Mutating a nanobody against MioC

The target is the FMN-binding protein MioC from Pasteurellaceae: MKETIAVVSGSTLGSAEYVAEHLNDLLQQDFATTLIHGAHLDDIIEYKIWLIVTSTHGAGELPDNLKPLFKQIRQQNPNLTDLRFAVVCLGNSDYDTFCFAADTVQSVLTEKSAVEICPCLKIDTLTVEDNEQYAENWLPQFIQGLA

The starting nanobody, numbered sequentially along its chain, is: QVQLVESGGGLVQAGDSLRLSCAASGRTDSTRRIGWFRQALGKEREFVAVILWIGDIAYYTDSVKGRFTISRDNAKNTVYLQMNSLKPEDTAVYYCARLRAGLFRNYRDSEAYEYWGQGTQVTVSS

Predicted structure:
């Protein structure tokens, strides 16, 4: 049976969207993928593999376009036992809340029995000049986690 | 449609090297997700190696790790299997095939592959 990777972006400034689009374009060379900018649970619950690409907003919060997904997961309490996921997070290391959005994603998904298949990538926008290339260099870890 | 043609098989002595070629045609992306299988006389077809497009990431069956290397030359639309330190147990017909998109987790299963080549014989004498 064919497994499609849901590549999901969460951003209000576009950086996470560009990274998600770049990773989606690369993944499409070998995998079936769907790219979703901001999400509701109904949009992605059918997919067994999620790649979440998010920025950290405000005081460590998820971006507004990704909050509905995680709110709905908490409220509807779906069984995510068969879900495998990975997280790419963009943040600014000058803040104590650097990449707290990743912690939220990890906490909510693992609470519902989903499995994180490789280490989260944290992109520090202060020091990383090319976010897309930085994420591309990490992508093999995600692919190896799928095997 | 993708067409795959193997070449480079032959008779060699144990310890020798061979390089197999899998020439792909039909589309510019025809070397994506190319794998090698082998079938010894009287046995089932078994997975040998596969190469992905992304980063030339490759996976191997345990018995060939460290001896075989899969690679791709996109300019020639060809995937290679470099086979070093050959053993009599490597004797088989070698086939290349394309792994179907979305079936990556099944890369060891021949049923996940399409567009099979005709095969090339490799014989390793002791």
């Amino acid at each position: 049976m064919k497994e499609t990777i849901a590549v999901v972006s969460g951003s209000t400034l576009g950086s996470a969207e560009y990274v998600a689009e770049h990773l989606n374009d690369l993944l499409q060379q070998d995998f079936a993928t769907t790219l979703i900018h901001g999400a509701h649970l109904d949009d992605i619950i059918e997919y067994k593999i999620w790649l979440i690409v998010t920025s950290t907003h405000g005081a460590g919060e998820l971006p507004d376009n990704l909050k509905p997904l995680f709110k709905q997961i908490r409220q509807q309490n779906p069984n995510l036992t068969d879900l495998r996921f990975a997280v790419v997070c963009l943040g600014n290391s000058d803040y104590d809340t650097f990449c707290f959005a990743a912690d939220t994603v990890q906490s909510v998904l693992t609470e519902k029995s989903a499995v994180e298949i490789c280490p989260c990538l944290k992109i520090d926008t202060l020091t990383v000049e090319d976010n897309e290339q930085y994420a591309e260099n990490w992508l093999p870890q995600f692919i190896q986690g799928l095997a | 449609q993708v067409q795959l043609v193997e070449s480079g098989g032959g008779l060699v002595q144990a310890g020798d090297s061979l390089r197999l070629s899998c020439a792909a045609s039909g589309r510019t992306d025809s070397t994506r997700r190319i794998g090698w299988f082998r079938q010894a006389l009287g046995k089932e077809r078994e997975f040998v190696a596969v190469i992905l497009w992304i980063g030339d990431i490759a996976y191997y069956t345990d018995s060939v790790k460290g001896r075989f290397t899969i690679s791709r030359d996109n300019a020639k639309n060809t995937v290679y299997l470099q086979m070093n330190s050959l053993k009599p147990e490597d004797t088989a017909v070698y086939y290349c095939a394309r792994l179907r998109a979305g079936l990556f987790r099944n890369y060891r299963d021949s049923e996940a592959y399409e567009y099979w080549g005709q095969g090339t014989q490799v014989t390793v004498s002791s």

All structures and binding outcomes here come from computation rather than measurement.

Q: What does R33→T/I54→F, in the nanobody's CDR1 and CDR2, do to the starting design?

A: The pair is predicted to be harmful. It removes a positive charge and trades a branched side chain for an aromatic ring. Neither design can be placed reliably on the target, so contacts offer no explanation. The starting design remains the reference, meaning the best so far and the basis for the next candidate.

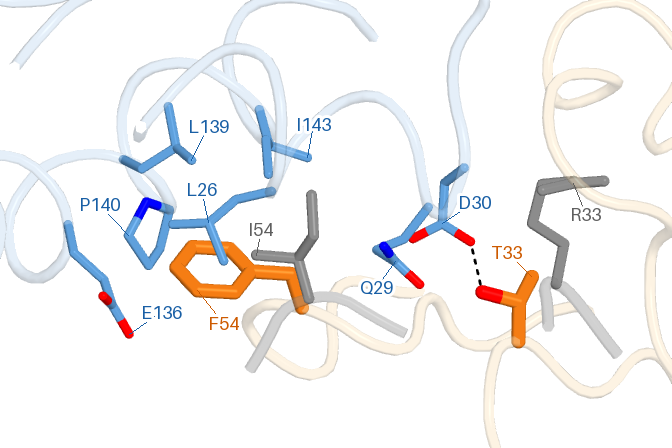
R33→T/I54→F near target Q29, D30, L139 and I143, with old side chains gray, new ones orange and target residues blue. Each close-up shows one of several predicted models, with close polar atoms joined by dashes; some don't hold up in repeat predictions, and the text doesn't count them.

Q: How about R32→L in CDR1 with A101→N in CDR3?

A: This too is predicted to be harmful, and is dropped. A charged side chain turns hydrophobic and a small one turns polar, but the binding position is uncertain both before and after.

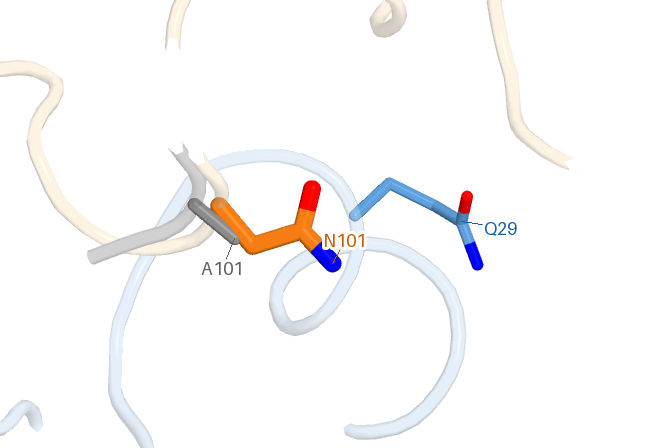
A101→N near target Q29, with the two designs superimposed.

Q: What happens with L52→N alone?

A: The prediction is that it harms binding, so leucine stays. Asparagine is similar in size but polar, which suggests this CDR2 position prefers a hydrophobic side chain. There is no trustworthy complex to show why.

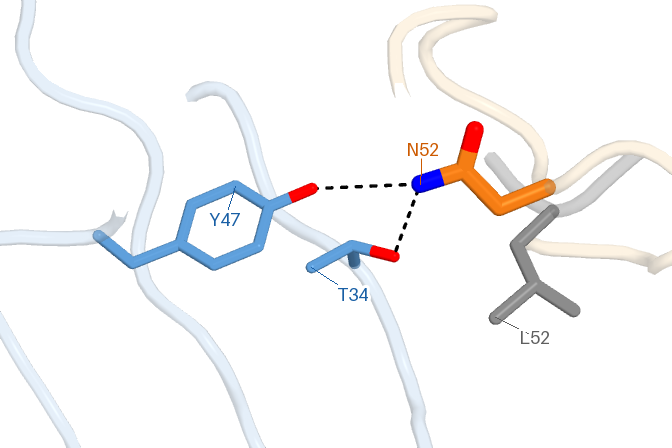
L52→N near target T34 and Y47, with the two designs superimposed.

Q: Does L103→A, in CDR3, make a difference?

A: It is predicted to be harmless, with no real gain either. Trimming the leucine to a methyl group leaves the nanobody's placement unresolved, and the reference is unchanged.

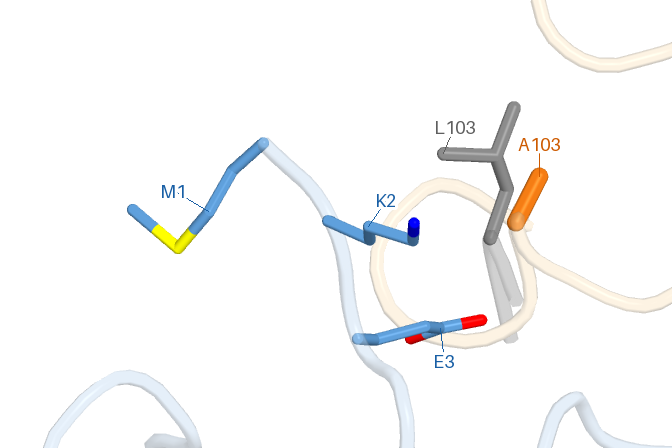
L103→A near target M1, K2 and E3.

Q: And L52→V/G102→R/L103→G?

A: Together they are predicted to be harmful and are set aside. A CDR2 leucine shrinks, while CDR3 gains an arginine and has its flexible glycine shifted along by one place. With no dependable model of the complex, the cause is unknown.

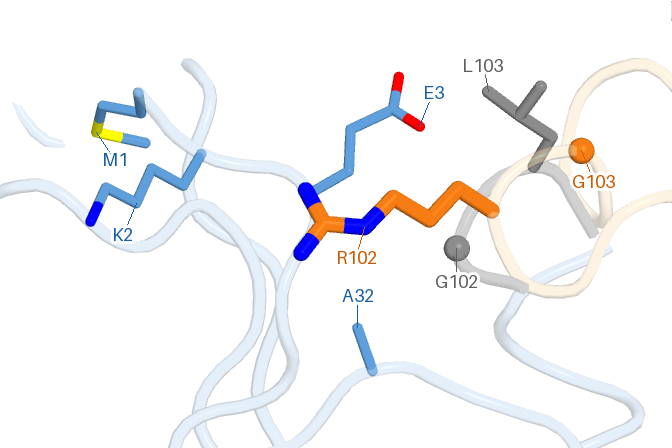
G102→R/L103→G near target M1, K2, E3 and A32.

Q: What about R33→I/Y59→I?

A: Putting isoleucine at these CDR1 and CDR2 positions is predicted to be harmful. Both lose their side-chain hydrogen-bonding groups, though the placement is too uncertain to tie that to the result. The starting design is still the reference.

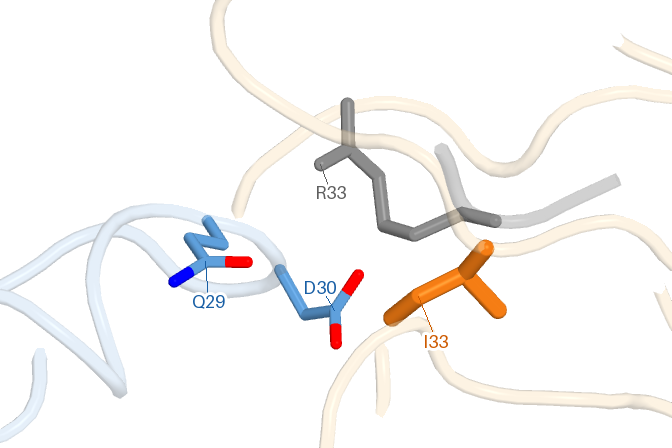
R33→I near target Q29 and D30.

Q: What does A101→L do in CDR3?

A: This single mutation is predicted to be very helpful, and it gives the new reference. For the first time the nanobody settles into a credible position, with its L101 resting against target F31 and A32. Leucine reaches farther than alanine, and probably supplies hydrophobic contact that helps anchor the loop.

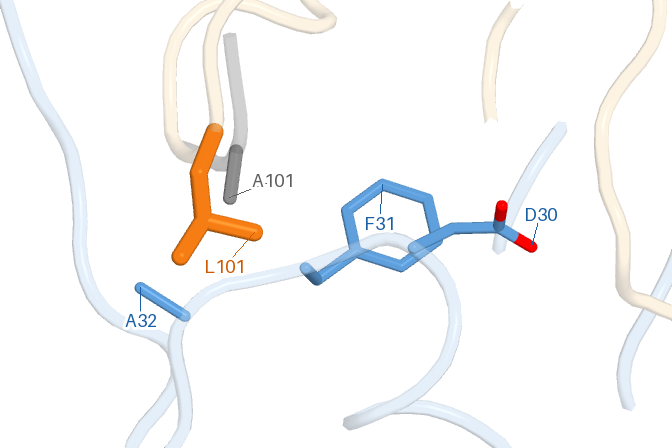
A101→L beside target D30, F31 and A32.

Q: With L101 in place, how does R33→P/Y107→R fare?

A: It is predicted to be helpful, and both mutations are carried forward. In CDR1, P33 keeps the arginine's contact with target D30 but gives up its hydrogen bond to the backbone of target Q29. The nanobody's T31 now lies against Q29 and bonds to that backbone instead. In CDR3, R107 touches target A147 as the tyrosine did.

Elsewhere, nanobody I54 gains contact with target L139, R32 and W53 lose interactions with target Q29, and L101 leaves target F31. Proline may steady CDR1 in a useful shape, but its effect cannot be separated from that of R107.

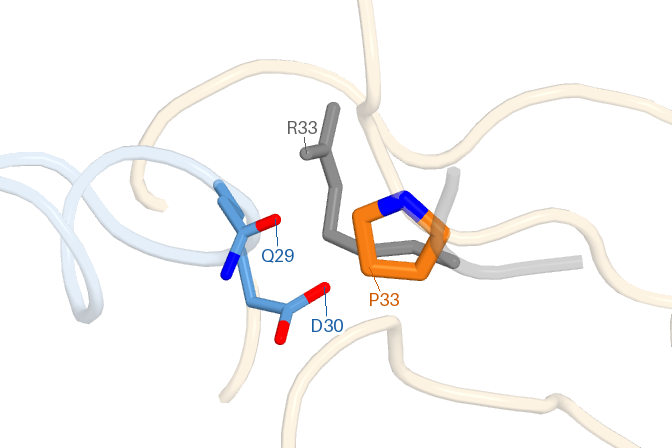
R33→P beside target Q29 and D30.

Q: What comes of I57→F/G102→S?

A: The pair is predicted to be very harmful and is discarded. In the reference, I57 in CDR2 sits against P140 and I143 of a target helix, and G102 in CDR3 forms a backbone-to-backbone hydrogen bond with target E3. The candidate has no reliable placement at all. The ring may be too bulky for the helix surface, the loop may need glycine's flexibility, or both.

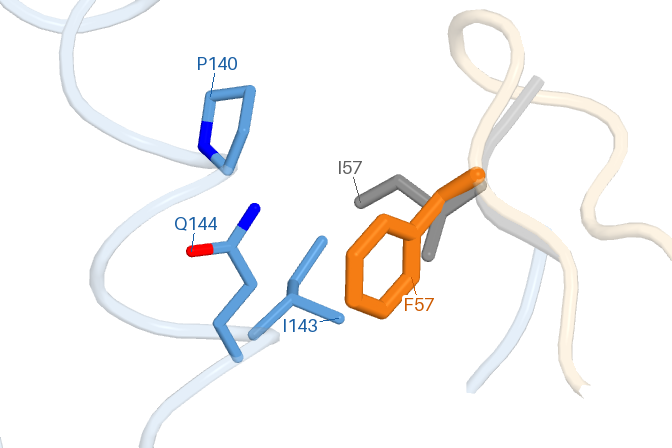
I57→F near target P140, I143 and Q144, with the two designs superimposed.

Q: What about the CDR3 neighbours L101→I/G102→L?

A: These are predicted to be strongly harmful, and the reference stands. I101 still touches target A32, but L102 meets target D30 and F31 and lacks the glycine's backbone bond to target E3. Nanobody I54 and L103 pick up target P140 and E3 respectively, while T31 loses its hold on target Q29 and Y59 leaves target A147. The interface seems to shift, perhaps to make room for a side chain at 102.

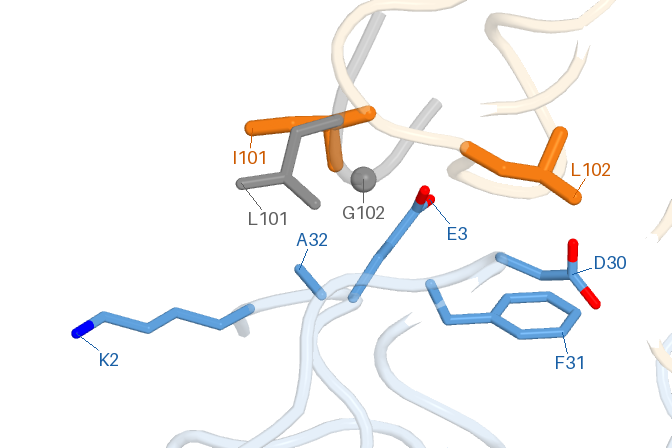
L101→I/G102→L near target E3, D30, F31 and A32.

Q: How does I57→L/R100→Q/L103→Y turn out?

A: The trio is predicted to be helpful and becomes the reference. In CDR2, L57 keeps the isoleucine's contacts with target P140 and I143. In CDR3, position 100 has no consistent partner as either arginine or glutamine, while Y103 covers target M1 as well as the K2 that leucine touched. Nanobody L101 also comes to rest on target D30 and F31. The broad tyrosine ring plausibly suits those long N-terminal side chains, though the gain belongs to all three mutations as a set.

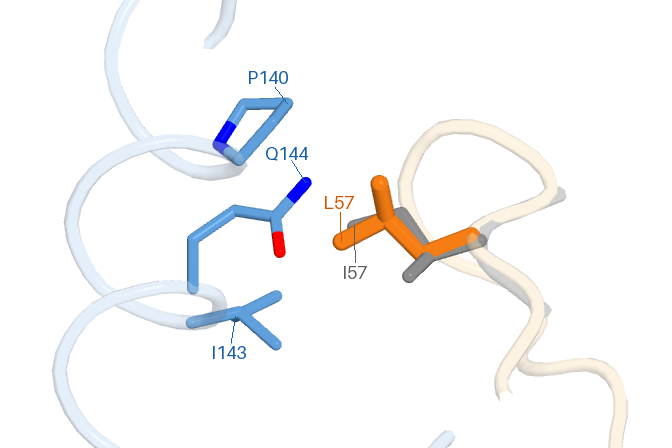
I57→L beside target P140, I143 and Q144.

Q: What is the effect of R32→G/W53→K?

A: The predicted effect is helpful, and both are kept. In CDR1, R32 only grazes target Q29, and G32 is similarly peripheral to Q29 and D30. In CDR2, K53 preserves the tryptophan's contact with target Q29 and its backbone hydrogen bond to target D30, and now also lies against D30. A positive lysine may suit that acidic neighbour, although no salt bridge is modelled and the glycine could contribute too.

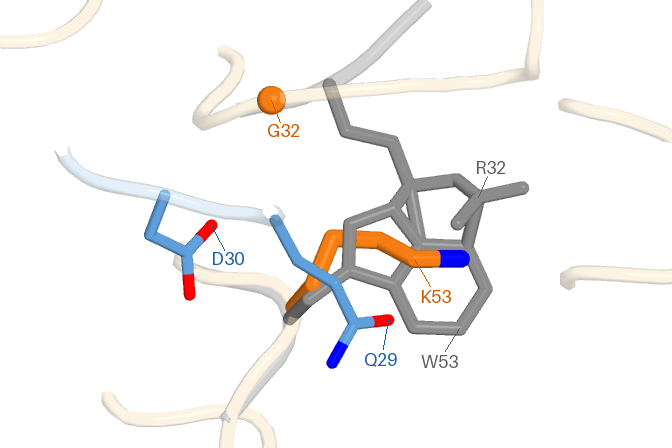
R32→G/W53→K beside target Q29 and D30.

Q: What if CDR3 takes L101→R/Y103→Q?

A: That is predicted to be harmful, so L101 and Y103 stay. R101 retains contact with target D30 and F31 and adds hydrogen bonds to the backbone of target Q28 and Q29. Nanobody L52 and R105 gain contact with target F31 and E3 respectively. Q103, however, only brushes target M1 and K2, which the tyrosine covered. Losing that cover, or placing a charge beside F31, may cost more than the new bonds return.

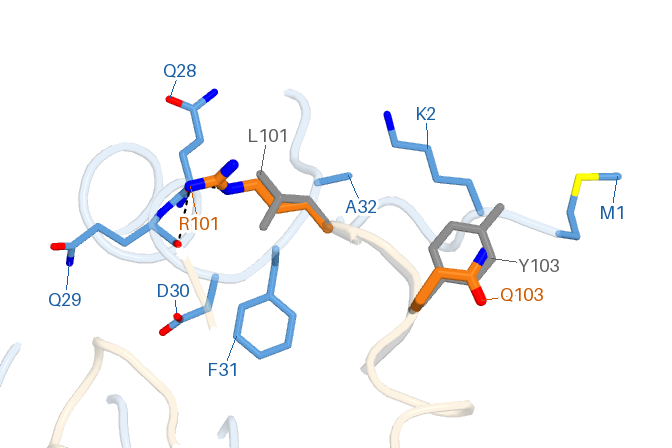
L101→R/Y103→Q near target M1, K2, Q28, Q29, D30 and F31.

Q: How does P33→R/R107→H compare with the reference?

A: It is predicted to be harmful and is not kept. The restored R33 touches target D30, as proline does, and regains its bond to the backbone of target Q29, while H107 still meets target A147. Nanobody L52, L101 and R105 add contacts with target F31, A32 and E3 respectively, but I54 loses target L139. The contacts do not clearly explain the result, although I54 also lacked that contact before P33 and R107 arrived.

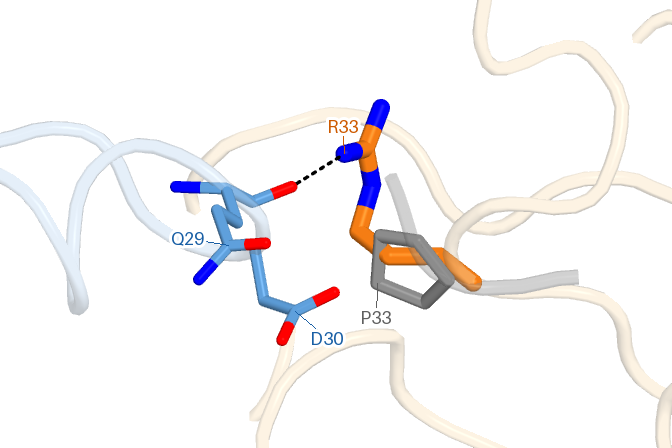
P33→R beside target Q29 and D30.

Q: What does T31→L/G102→N/R105→Y bring?

A: A large harmful effect is predicted, and the reference is retained. Position 31 in CDR1 has no lasting target contact by now, with either side chain. In CDR3, N102 keeps the backbone bond to target E3 and adds contact with target K2, E3 and A32. R105 forms a salt bridge with target E3, despite lying against the like-charged target R84. Y105 touches both and hydrogen-bonds to R84 and the backbone of target L146, but cannot form the salt bridge.

Meanwhile, nanobody I54, Y103 and R107 lose target F31, M1 and A147 respectively. The lost charge pair or a displaced loop could be responsible. Either way, keeping the backbone bond at 102 is not enough.

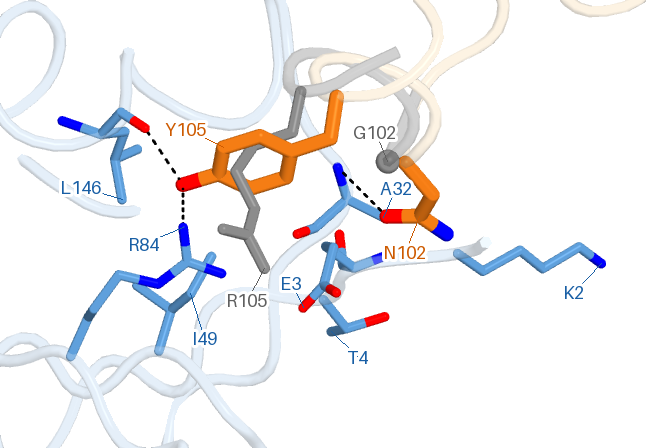
G102→N/R105→Y near target K2, E3, A32, R84 and L146.

Q: What about G102→I/R105→K, both in CDR3?

A: This candidate is also predicted to be very harmful and is dropped. The reference grips target E3 through the backbone of G102 and the charge of R105, whereas the candidate cannot be docked with confidence. Lysine preserves the charge, which casts suspicion on the bulky isoleucine, though arginine's shape may also matter.

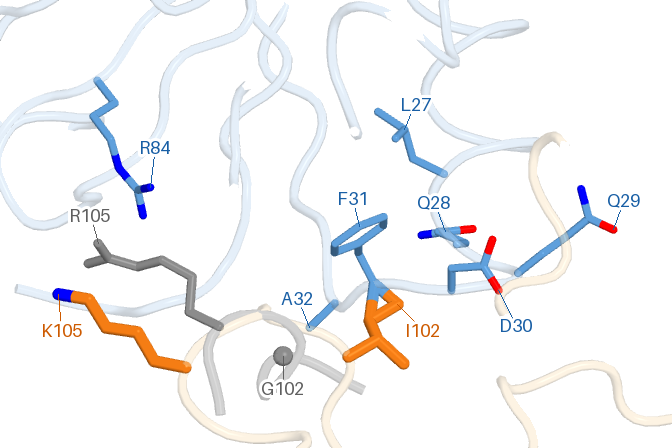
G102→I/R105→K near target D30, F31, A32 and R84.

Q: And K53→T/F104→R/N106→I?

A: The combination is predicted to be severely harmful, and none of it is kept. In the reference, K53 in CDR2 contacts target Q29 and D30. In CDR3, F104 nestles among target F31, I143, L146 and A147, and N106 just skims target M1. The candidate no longer has a well-defined binding position. A charged arginine in that hydrophobic patch is the likeliest cause, but it is not tested alone.

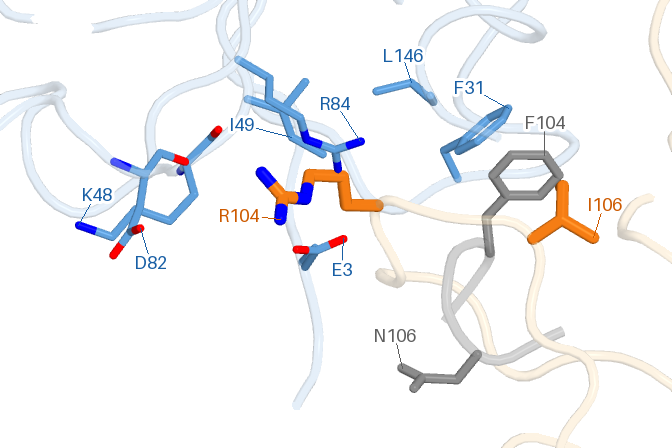
F104→R/N106→I near target E3, F31, R84 and L146, with the two designs superimposed.

The best design overall carries R32→G/R33→P/W53→K/I57→L/R100→Q/A101→L/L103→Y/Y107→R. It has a confidently modelled interface and is predicted to bind far better than the starting nanobody.

Its sequence is: QVQLVESGGGLVQAGDSLRLSCAASGRTDSTGPIGWFRQALGKEREFVAVILKIGDLAYYTDSVKGRFTISRDNAKNTVYLQMNSLKPEDTAVYYCARLQLGYFRNRRDSEAYEYWGQGTQVTVSS

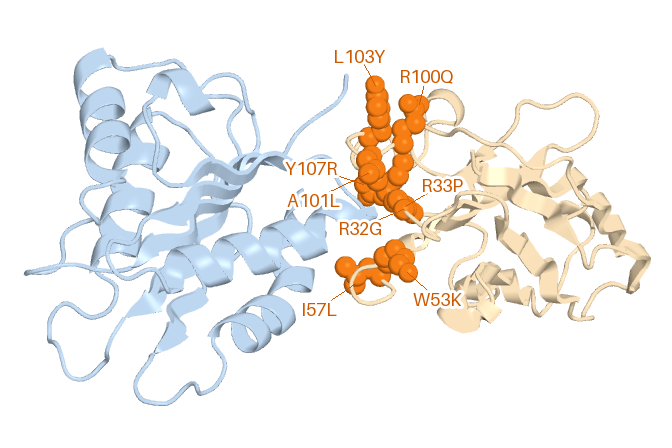
The whole final complex, with the target pale blue, the nanobody pale orange and side chains that differ from the start as orange spheres.

Against MioC, the predictions favor hydrophobic side chains on the surface around target F31 and the C-terminal helix. Nanobody I54 spans target L26, L27, F31, L139 and I143, L57 covers target P140 and I143, and F104 fills the patch formed by target F31, I143, L146 and A147. Leucine at nanobody position 101, beside target D30 and F31, has the clearest support, since it gives a large predicted gain on its own.

Around that core, the favored design meets target D30 with P33, L52 and the backbones of K53 and I54. It pairs target E3 with the backbone of G102 and the positive charge of R105, and lays the aromatic Y103 over target M1 and K2. At the other end of the target chain, nanobody Y59 hydrogen-bonds to target Q144 and joins R107 against target A147.

The predictions argue against replacing the nanobody's G102, as every candidate that does so fares worse, though always alongside other mutations. With the same caveat, they disfavor a charge at nanobody position 101 or 104, an aromatic ring at 57, and the loss of R105. Asparagine at 52 is disfavored even alone. Extra hydrogen bonds do not make up for other losses in these models, which appear to reward preserving the hydrophobic contacts and the shape of CDR3.